# A minibinder for the helical face of a bacterial HEPN domain protein

This site on a bacterial HEPN domain-containing protein mixes two kinds of chemistry. Its helices display leucines, tyrosines and a phenylalanine among charged side chains, most of them basic. A binder has to cover the nonpolar surface while accommodating charges that are costly to take out of water.

Target sequence: MTLPGVQQHASLAAGRWFELSLAEQLGNIGSEYERAWRWKRQGRQDYFEKAFARMLELLDLTLADRRWHNHRLKELTRLREQTCQEFNNEQRPGLSKYFLYFGILARSRA

Starting minibinder, 76 residues: MKKTEEEIKKIDIFELFLDNLRAAFEAFELMDEQGEGLDGMENMSDEEIKEKLIKFIRKNFDKFSPKTKKVLEKIL

The two are predicted to dock like this:
Amino acid sequence: MTLPGVQQHASLAAGRWFELSLAEQLGNIGSEYERAWRWKRQGRQDYFEKAFARMLELLDLTLADRRWHNHRLKELTRLREQTCQEFNNEQRPGLSKYFLYFGILARSRA
Amino acid sequence: MKKTEEEIKKIDIFELFLDNLRAAFEAFELMDEQGEGLDGMENMSDEEIKEKLIKFIRKNFDKFSPKTKKVLEKIL
Repeated sequence: MTLPGVQQHASLAAGRWFELSLAEQLGNIGSEYERAWRWKRQGRQDYFEKAFARMLELLDLTLADRRWHNHRLKELTRLREQTCQEFNNEQRPGLSKYFLYFGILARSRA
Repeated sequence: MKKTEEEIKKIDIFELFLDNLRAAFEAFELMDEQGEGLDGMENMSDEEIKEKLIKFIRKNFDKFSPKTKKVLEKIL
């Protein structure tokens, strides 16, 4: 059985993602970030790898969004690097409230 | 009127943070360390969130890195 979230990401990646604001994109990335950390803390390596791959796919879609190909691109590239470093170094989640903030901001503007 | 509070309301901290993601990360980390202002954010208006962020940044400005201070000095 395919989970609705996984199907939705695959079916929407080319079009709907690029219609989202930056805050909305960061909020969705944050949802996958939290899921990846949850599986990693539970020792569920296969579920962690799927969530982590999905998170990176969304980050890379954001990096491909031409609206951010200005001063923001360097900042978003660093966010990707920092996210990878956190999972590789097994540090506590440092970005949780950062992603939550943008998710809240996106919902309040909708 | 040129009161500091009116100048604060003109500053769009949300856009400042979107332009300076590292500064946003540092600010939220510091708020979390001090137990301030992040809980209940879902129940706040955008203006309440902006006021809380600006107040926190002003109170704690000396604790930010030099690079982040340069970004945030616009708020002082």

The structures and binding effects described here are all computed, and none comes from an experiment. Each mutant carries one mutation in the binder and is compared with the template, meaning the best design up to that point.

## The loops and helix 3

L38M changes a loop leucine that rests against target Lys97. Predicted binding is about the same, and the starting design remains the template. Methionine keeps that contact and also reaches target Tyr101, with no evident benefit.

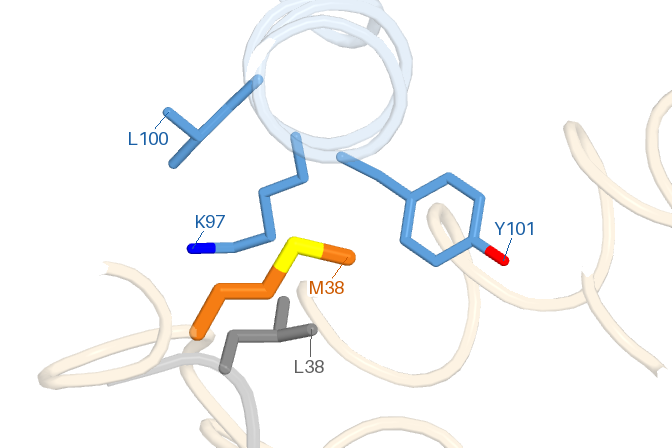
L38M beside target Lys97, Leu100 and Tyr101, with the old side chain in gray, the new one in orange and target residues in blue. In every panel, a dashed line is a polar contact in that particular model; a bond that most other predictions lack is treated as absent in the text.

F25A removes a helix 3 ring that lies against target Gln82, Leu95 and Tyr98. The mutant is expected to be a weaker binder and is set aside. It cannot be placed reliably on the target, perhaps because a methyl group leaves too much of this patch uncovered.

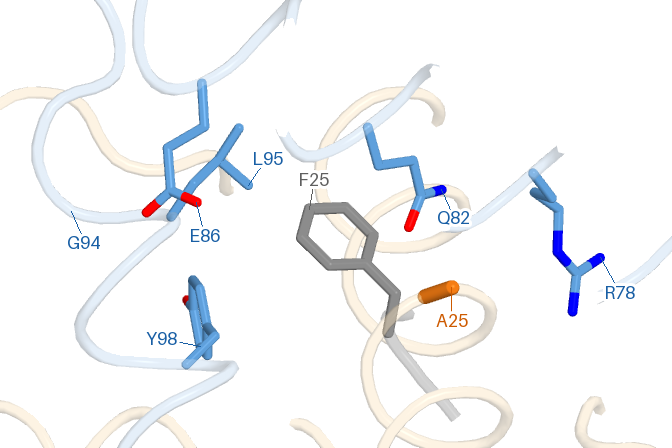
F25A with target Gln82, Leu95, Tyr98 and their neighbors.

F28Y adds a hydroxyl to the helix 3 ring that meets target Tyr98 and Tyr101. It comes out behind in the prediction, so Phe28 stays. The binding geometry is uncertain, but the hydroxyl may lack room or a hydrogen-bond partner.

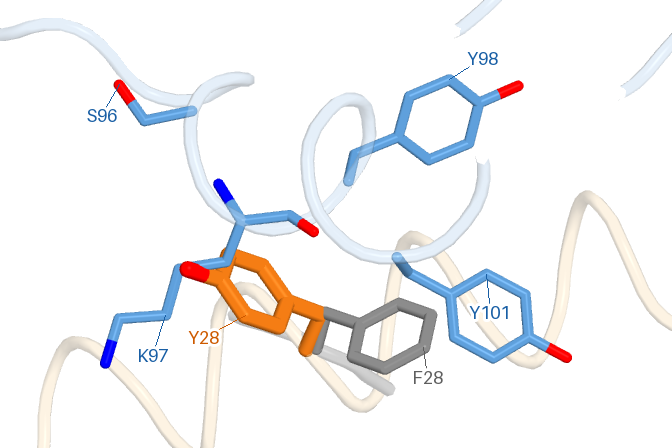
F28Y laid onto the template's pose, near target Lys97, Tyr98 and Tyr101.

Further along helix 3, D32I replaces an aspartate that touches target Lys97 and forms a salt bridge with it. The mutation is predicted to weaken binding and is dropped. No dependable complex emerges, though isoleucine's inability to pair with the lysine's charge is a plausible cause.

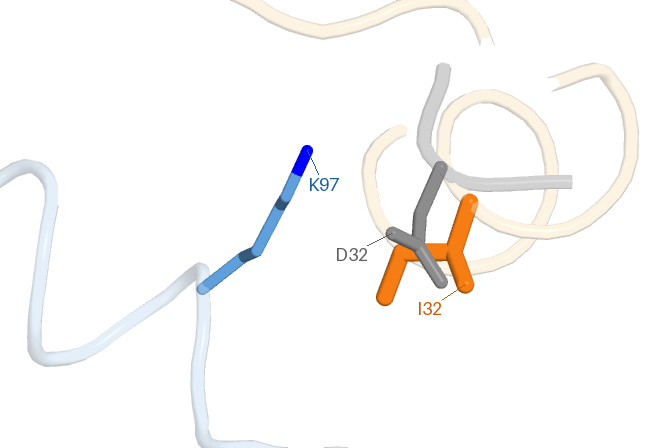
D32I next to target Lys97.

M41Q puts an amide in place of a loop methionine that only grazes target Tyr101 and Ile104. Modelled binding weakens, and Met41 is retained. The new contacts are unresolved; even this marginal position may prefer a nonpolar group beside the two hydrophobic residues.

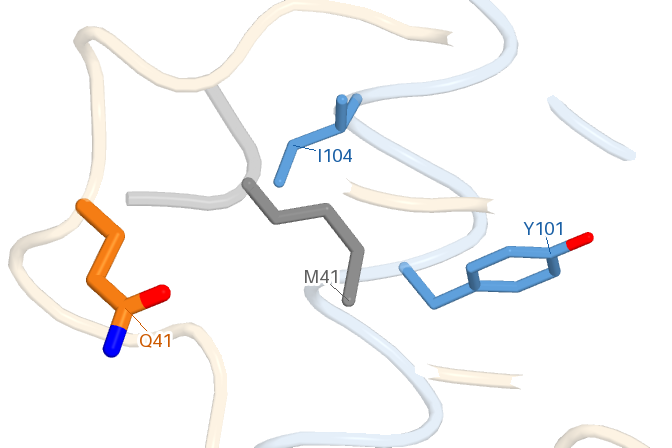
M41Q overlaid on the template's pose, with target Tyr101 and Ile104.

N20S shortens the residue linking helices 2 and 3, which has only a faint contact with target Glu75. The prediction favors the template and leaves the mutant's placement in doubt. Contacts do not explain this, although asparagine may help shape the turn.

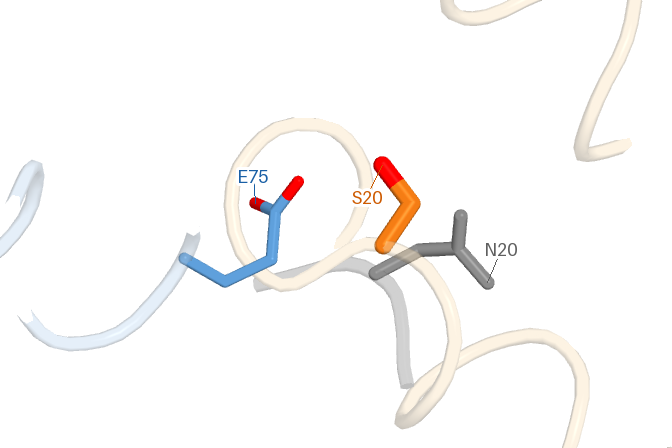
N20S laid onto the template's pose beside target Glu75.

## Along helices 2 and 3

F14S exchanges a helix 2 ring that sits on target Leu105 for a small polar group. A weaker binder is expected, and the mutation is not kept. With no reliable model of the complex, one can only infer that serine gives up the packing and is too short to offer anything in return.

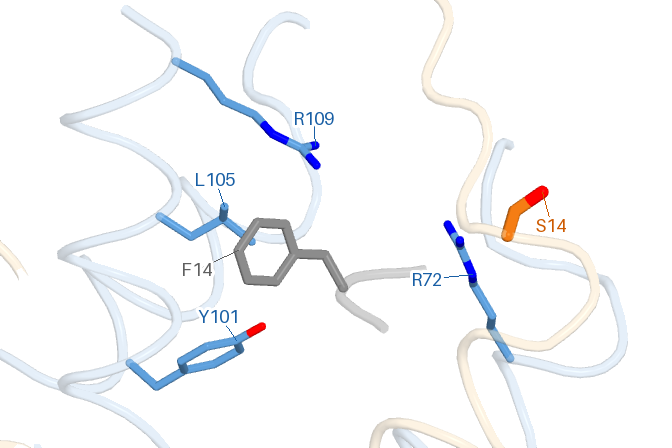
F14S on the template's pose, with target Arg72, Tyr101, Leu105 and Arg109.

F25H offers a different ring where phenylalanine meets target Gln82, Leu95 and Tyr98. It falls behind the template in the prediction, with no well-defined binding mode. Histidine is smaller and more polar, so it may share alanine's shortage of hydrophobic surface.

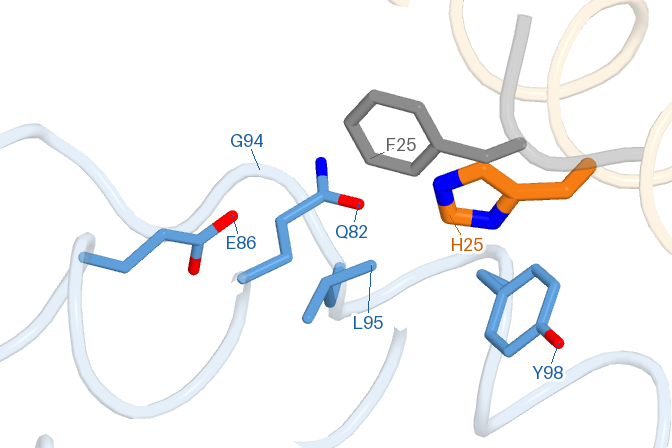
F25H overlaid on the template's pose, near target Gln82, Leu95 and Tyr98.

D32P substitutes proline for the aspartate paired with target Lys97. This is predicted to weaken binding, so Asp32 stays. The mutant's position on the target is unclear. Like isoleucine, proline cannot form the salt bridge, and it may also distort helix 3.

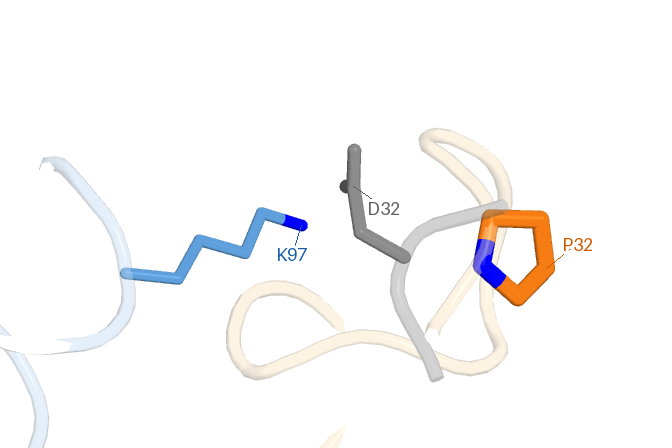
D32P on the template's pose, beside target Lys97.

L21D puts an acid at the start of helix 3, where leucine lies against target Glu75 and Tyr98. The mutant is expected to bind more weakly and is discarded. Its contacts cannot be assigned with confidence, but lost nonpolar packing and repulsion from Glu75 are both plausible.

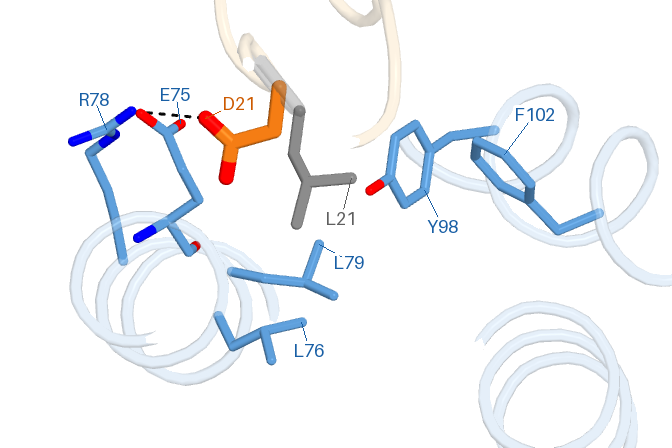
L21D among target Glu75, Arg78, Leu79 and Tyr98.

E29L alters a helix 3 glutamate that has no consistent partner on the target. It comes out behind in the prediction and yields no trustworthy complex, so Glu29 remains. The interface contacts offer no explanation.

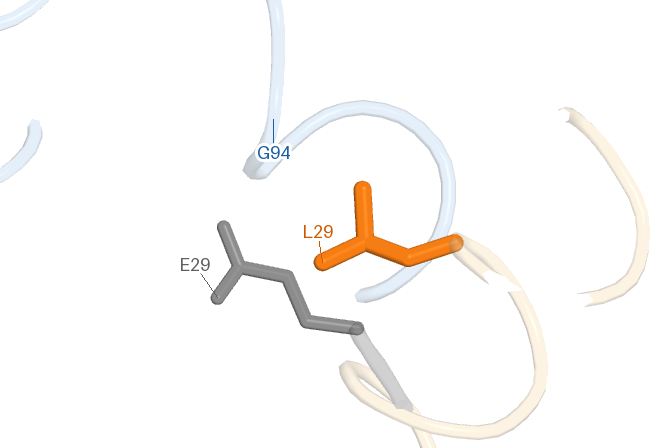
E29L near target Gly94.

L18R introduces a positive charge where a helix 2 leucine nestles among target Leu22, Arg72 and Phe102. Predicted binding is weaker, and the template stands. The complex is poorly defined; arginine probably suits neither the nonpolar neighbors nor the like charge of Arg72.

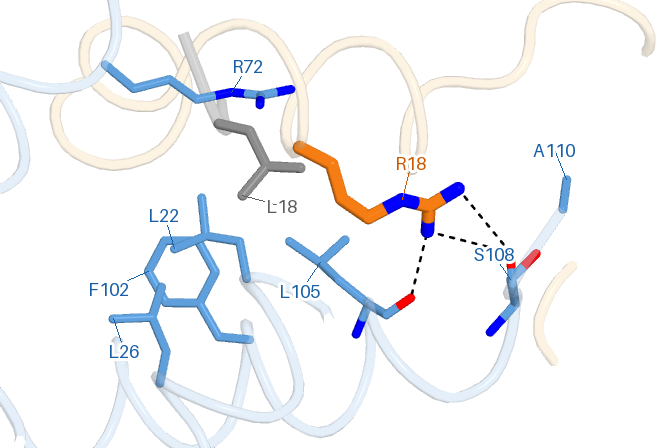
L18R with target Leu22, Arg72, Phe102 and surrounding residues.

## Helices 4 and 2

I49V trims a helix 4 isoleucine that lightly brushes target Tyr101 and Ile104. The prediction is essentially level, and Ile49 is kept. Valine settles against Tyr101, as does binder Met41, while binder Leu18 and Asp19 gain backbone hydrogen bonds with target Arg72 and His71, respectively. Binder Glu15 loses its salt bridge to Arg72 and Asp19 its packing against His71, so gains and losses may cancel.

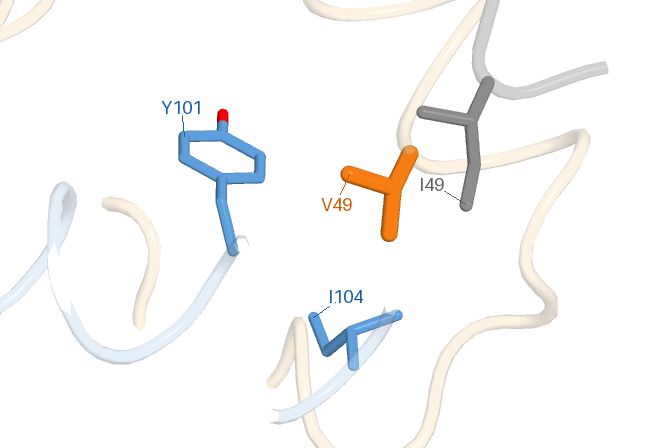
I49V beside target Tyr101 and Ile104.

D19V replaces a helix 2 aspartate that lies against target His71, hydrogen-bonds to it and forms a salt bridge with target Arg72. Expected binding hardly changes, and the template is retained. Valine touches both residues, and this packing may offset the lost polar bonds. Elsewhere, binder Phe28 gains contact with target Lys97, and binder Phe25 parts from target Gln82.

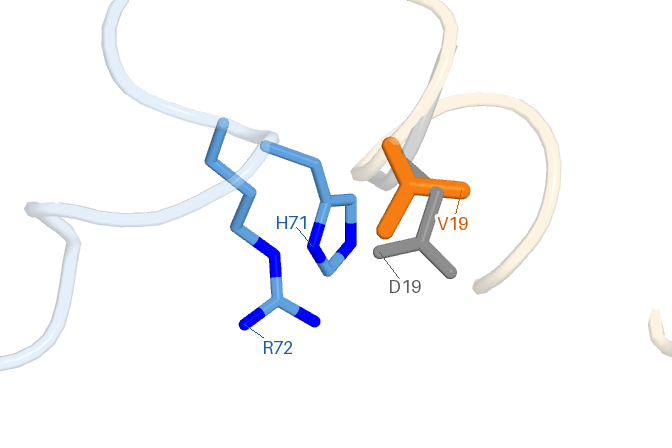
D19V with target His71 and Arg72.

F14E places an acid where phenylalanine rests on target Leu105. The mutant is expected to be a far stronger binder and becomes the template. Glutamate still touches Leu105, adds contact with target Phe102 and forms a salt bridge with target Arg109. Binder Phe28 gains packing against target Lys97 as binder Asp32 loses it, and binder Met41 meets target Tyr101.

The contrast with serine suggests that polarity alone is insufficient. Glutamate has methylene groups to lay against the nonpolar surface and a terminal charge that complements the arginine.

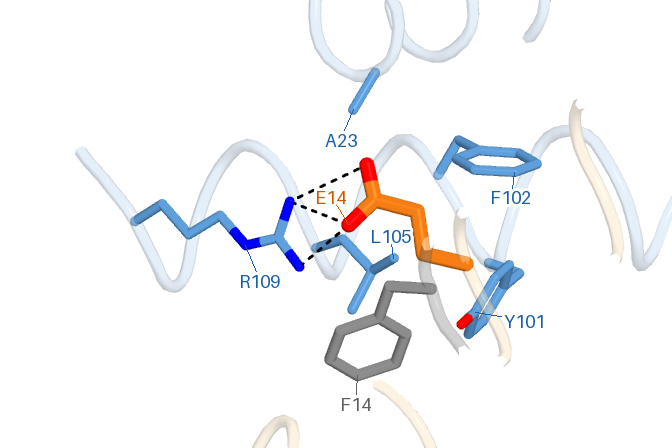
F14E near target Phe102, Leu105 and Arg109.

## Helix 3 around target Tyr98

In the template carrying Glu14, L21K replaces a leucine that contacts target Glu75, Leu79 and Tyr98 and has a backbone hydrogen bond with Glu75. The mutation is predicted to weaken binding and is not carried forward. Lysine retains Leu79 and Tyr98 and pairs with Glu75, but its charge lies close to target Arg78. Binder Asp32 and Leu38 gain packing, binder Arg22 and Met41 lose some, and binder Asp46 loses a hydrogen bond to target Ser108. Since aspartate also falls behind, a neutral hydrophobic residue seems better suited to a spot flanked by opposite charges.

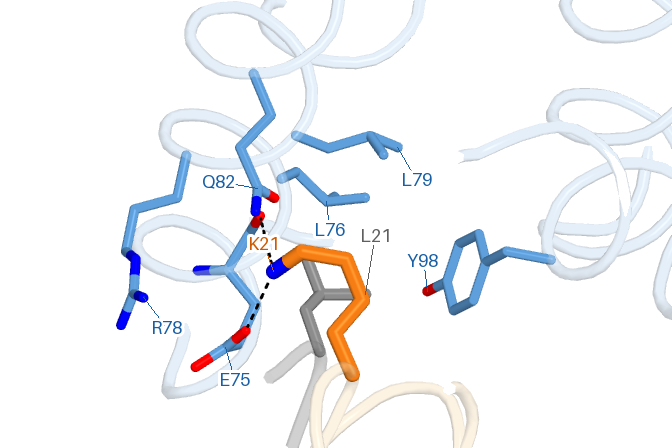
L21K among target Glu75, Arg78, Leu79 and Tyr98.

F25L swaps in an aliphatic side chain for the ring that now touches target Leu79, Gln82, Leu95 and Tyr98. It comes out ahead in the prediction and joins F14E in the template. Leucine keeps only Leu95 and Tyr98, while binder Leu21 and Met41 lose packing against target Glu75 and Tyr101, respectively. The contacts alone do not explain the gain. Leucine may fit more comfortably while supplying the hydrophobic bulk that alanine and histidine lack.

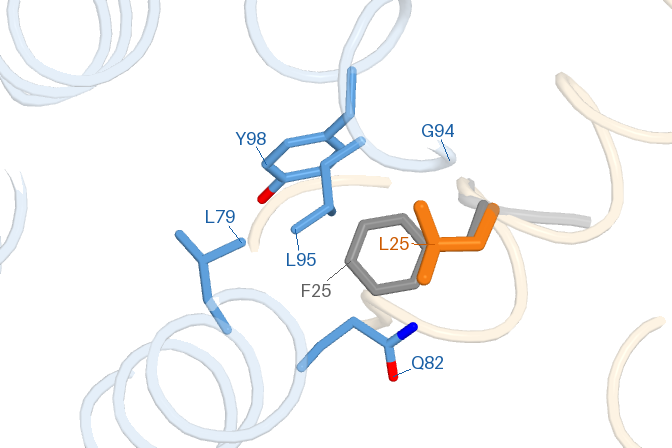
F25L with target Leu79, Gln82, Leu95 and Tyr98.

F28V shrinks the side chain spanning target Lys97, Tyr98 and Tyr101. A much weaker binder is predicted, and Phe28 stays. Valine reaches only Lys97, and a new salt bridge from binder Glu29 to target Arg92 does not compensate. Together with F28Y, this suggests a need for both the reach and the nonpolar tip of phenylalanine.

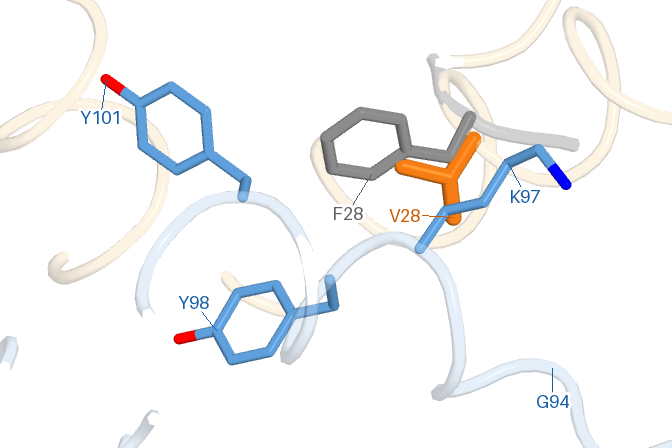
F28V beside target Lys97, Tyr98 and Tyr101.

A24I enlarges an alanine that sits against target Tyr98. The mutation is predicted to strengthen binding and is adopted. Isoleucine itself only skims Tyr98, but binder Phe17 gains packing and a backbone hydrogen bond with that tyrosine, and binder Ile13 meets target Tyr101. Binder Glu14 and Phe28 lose contact with target Phe102 and Tyr101, respectively, and binder Asp46 loses a salt bridge to target Arg109. The benefit may be indirect, with the larger residue changing how helix 2 sits.

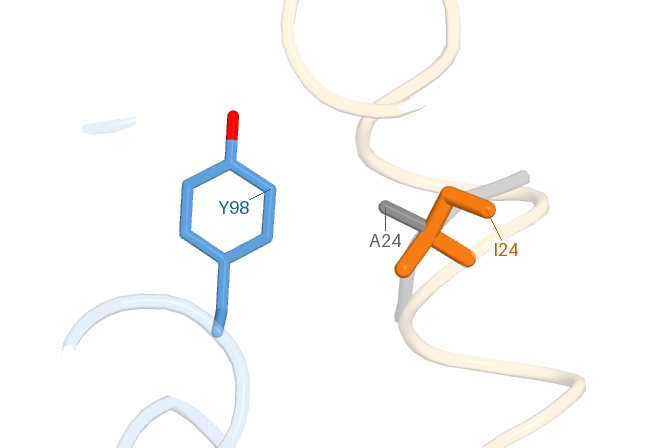
A24I next to target Tyr98.

## The whole interface

The best design combines F14E, A24I and F25L. It is expected to be a far stronger binder than the start, and its interface is modelled with confidence.

Final sequence: MKKTEEEIKKIDIEELFLDNLRAILEAFELMDEQGEGLDGMENMSDEEIKEKLIKFIRKNFDKFSPKTKKVLEKIL

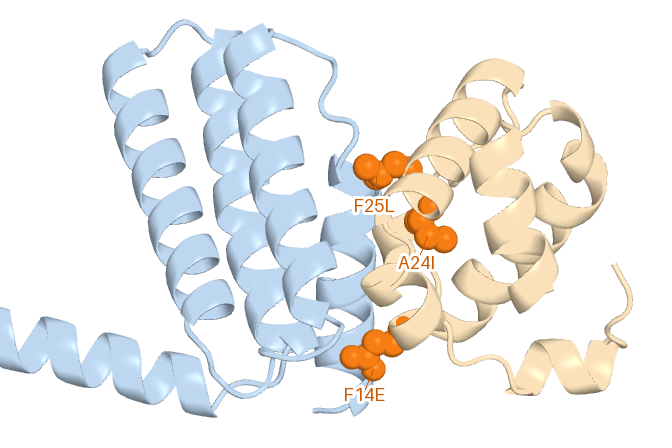
The final complex, with the target in pale blue, the binder in pale orange and side chains that differ from the start as orange spheres.

The predictions favor a hydrophobic center. Binder Phe17 covers target Tyr98, Tyr101 and Phe102, binder Leu18 lies among target Leu22, Arg72 and Phe102, and binder Leu21 meets target Arg78, Leu79 and Tyr98. Preferred size varies along helix 3, with isoleucine at 24, leucine at 25 and phenylalanine at 28.

Around that center, they favor acids facing the target's basic residues, especially binder Glu14 with target Arg109 and binder Asp32 with target Lys97. Binder positions 19 and 49 tolerate valine and position 38 tolerates methionine, while Asn20, Glu29 and Met41 are preferred to the replacements tried. The predictions argue against charge at 18 or 21, serine at 14, a very small or polar residue at 25, valine or tyrosine at 28, and removal of the acid at 32.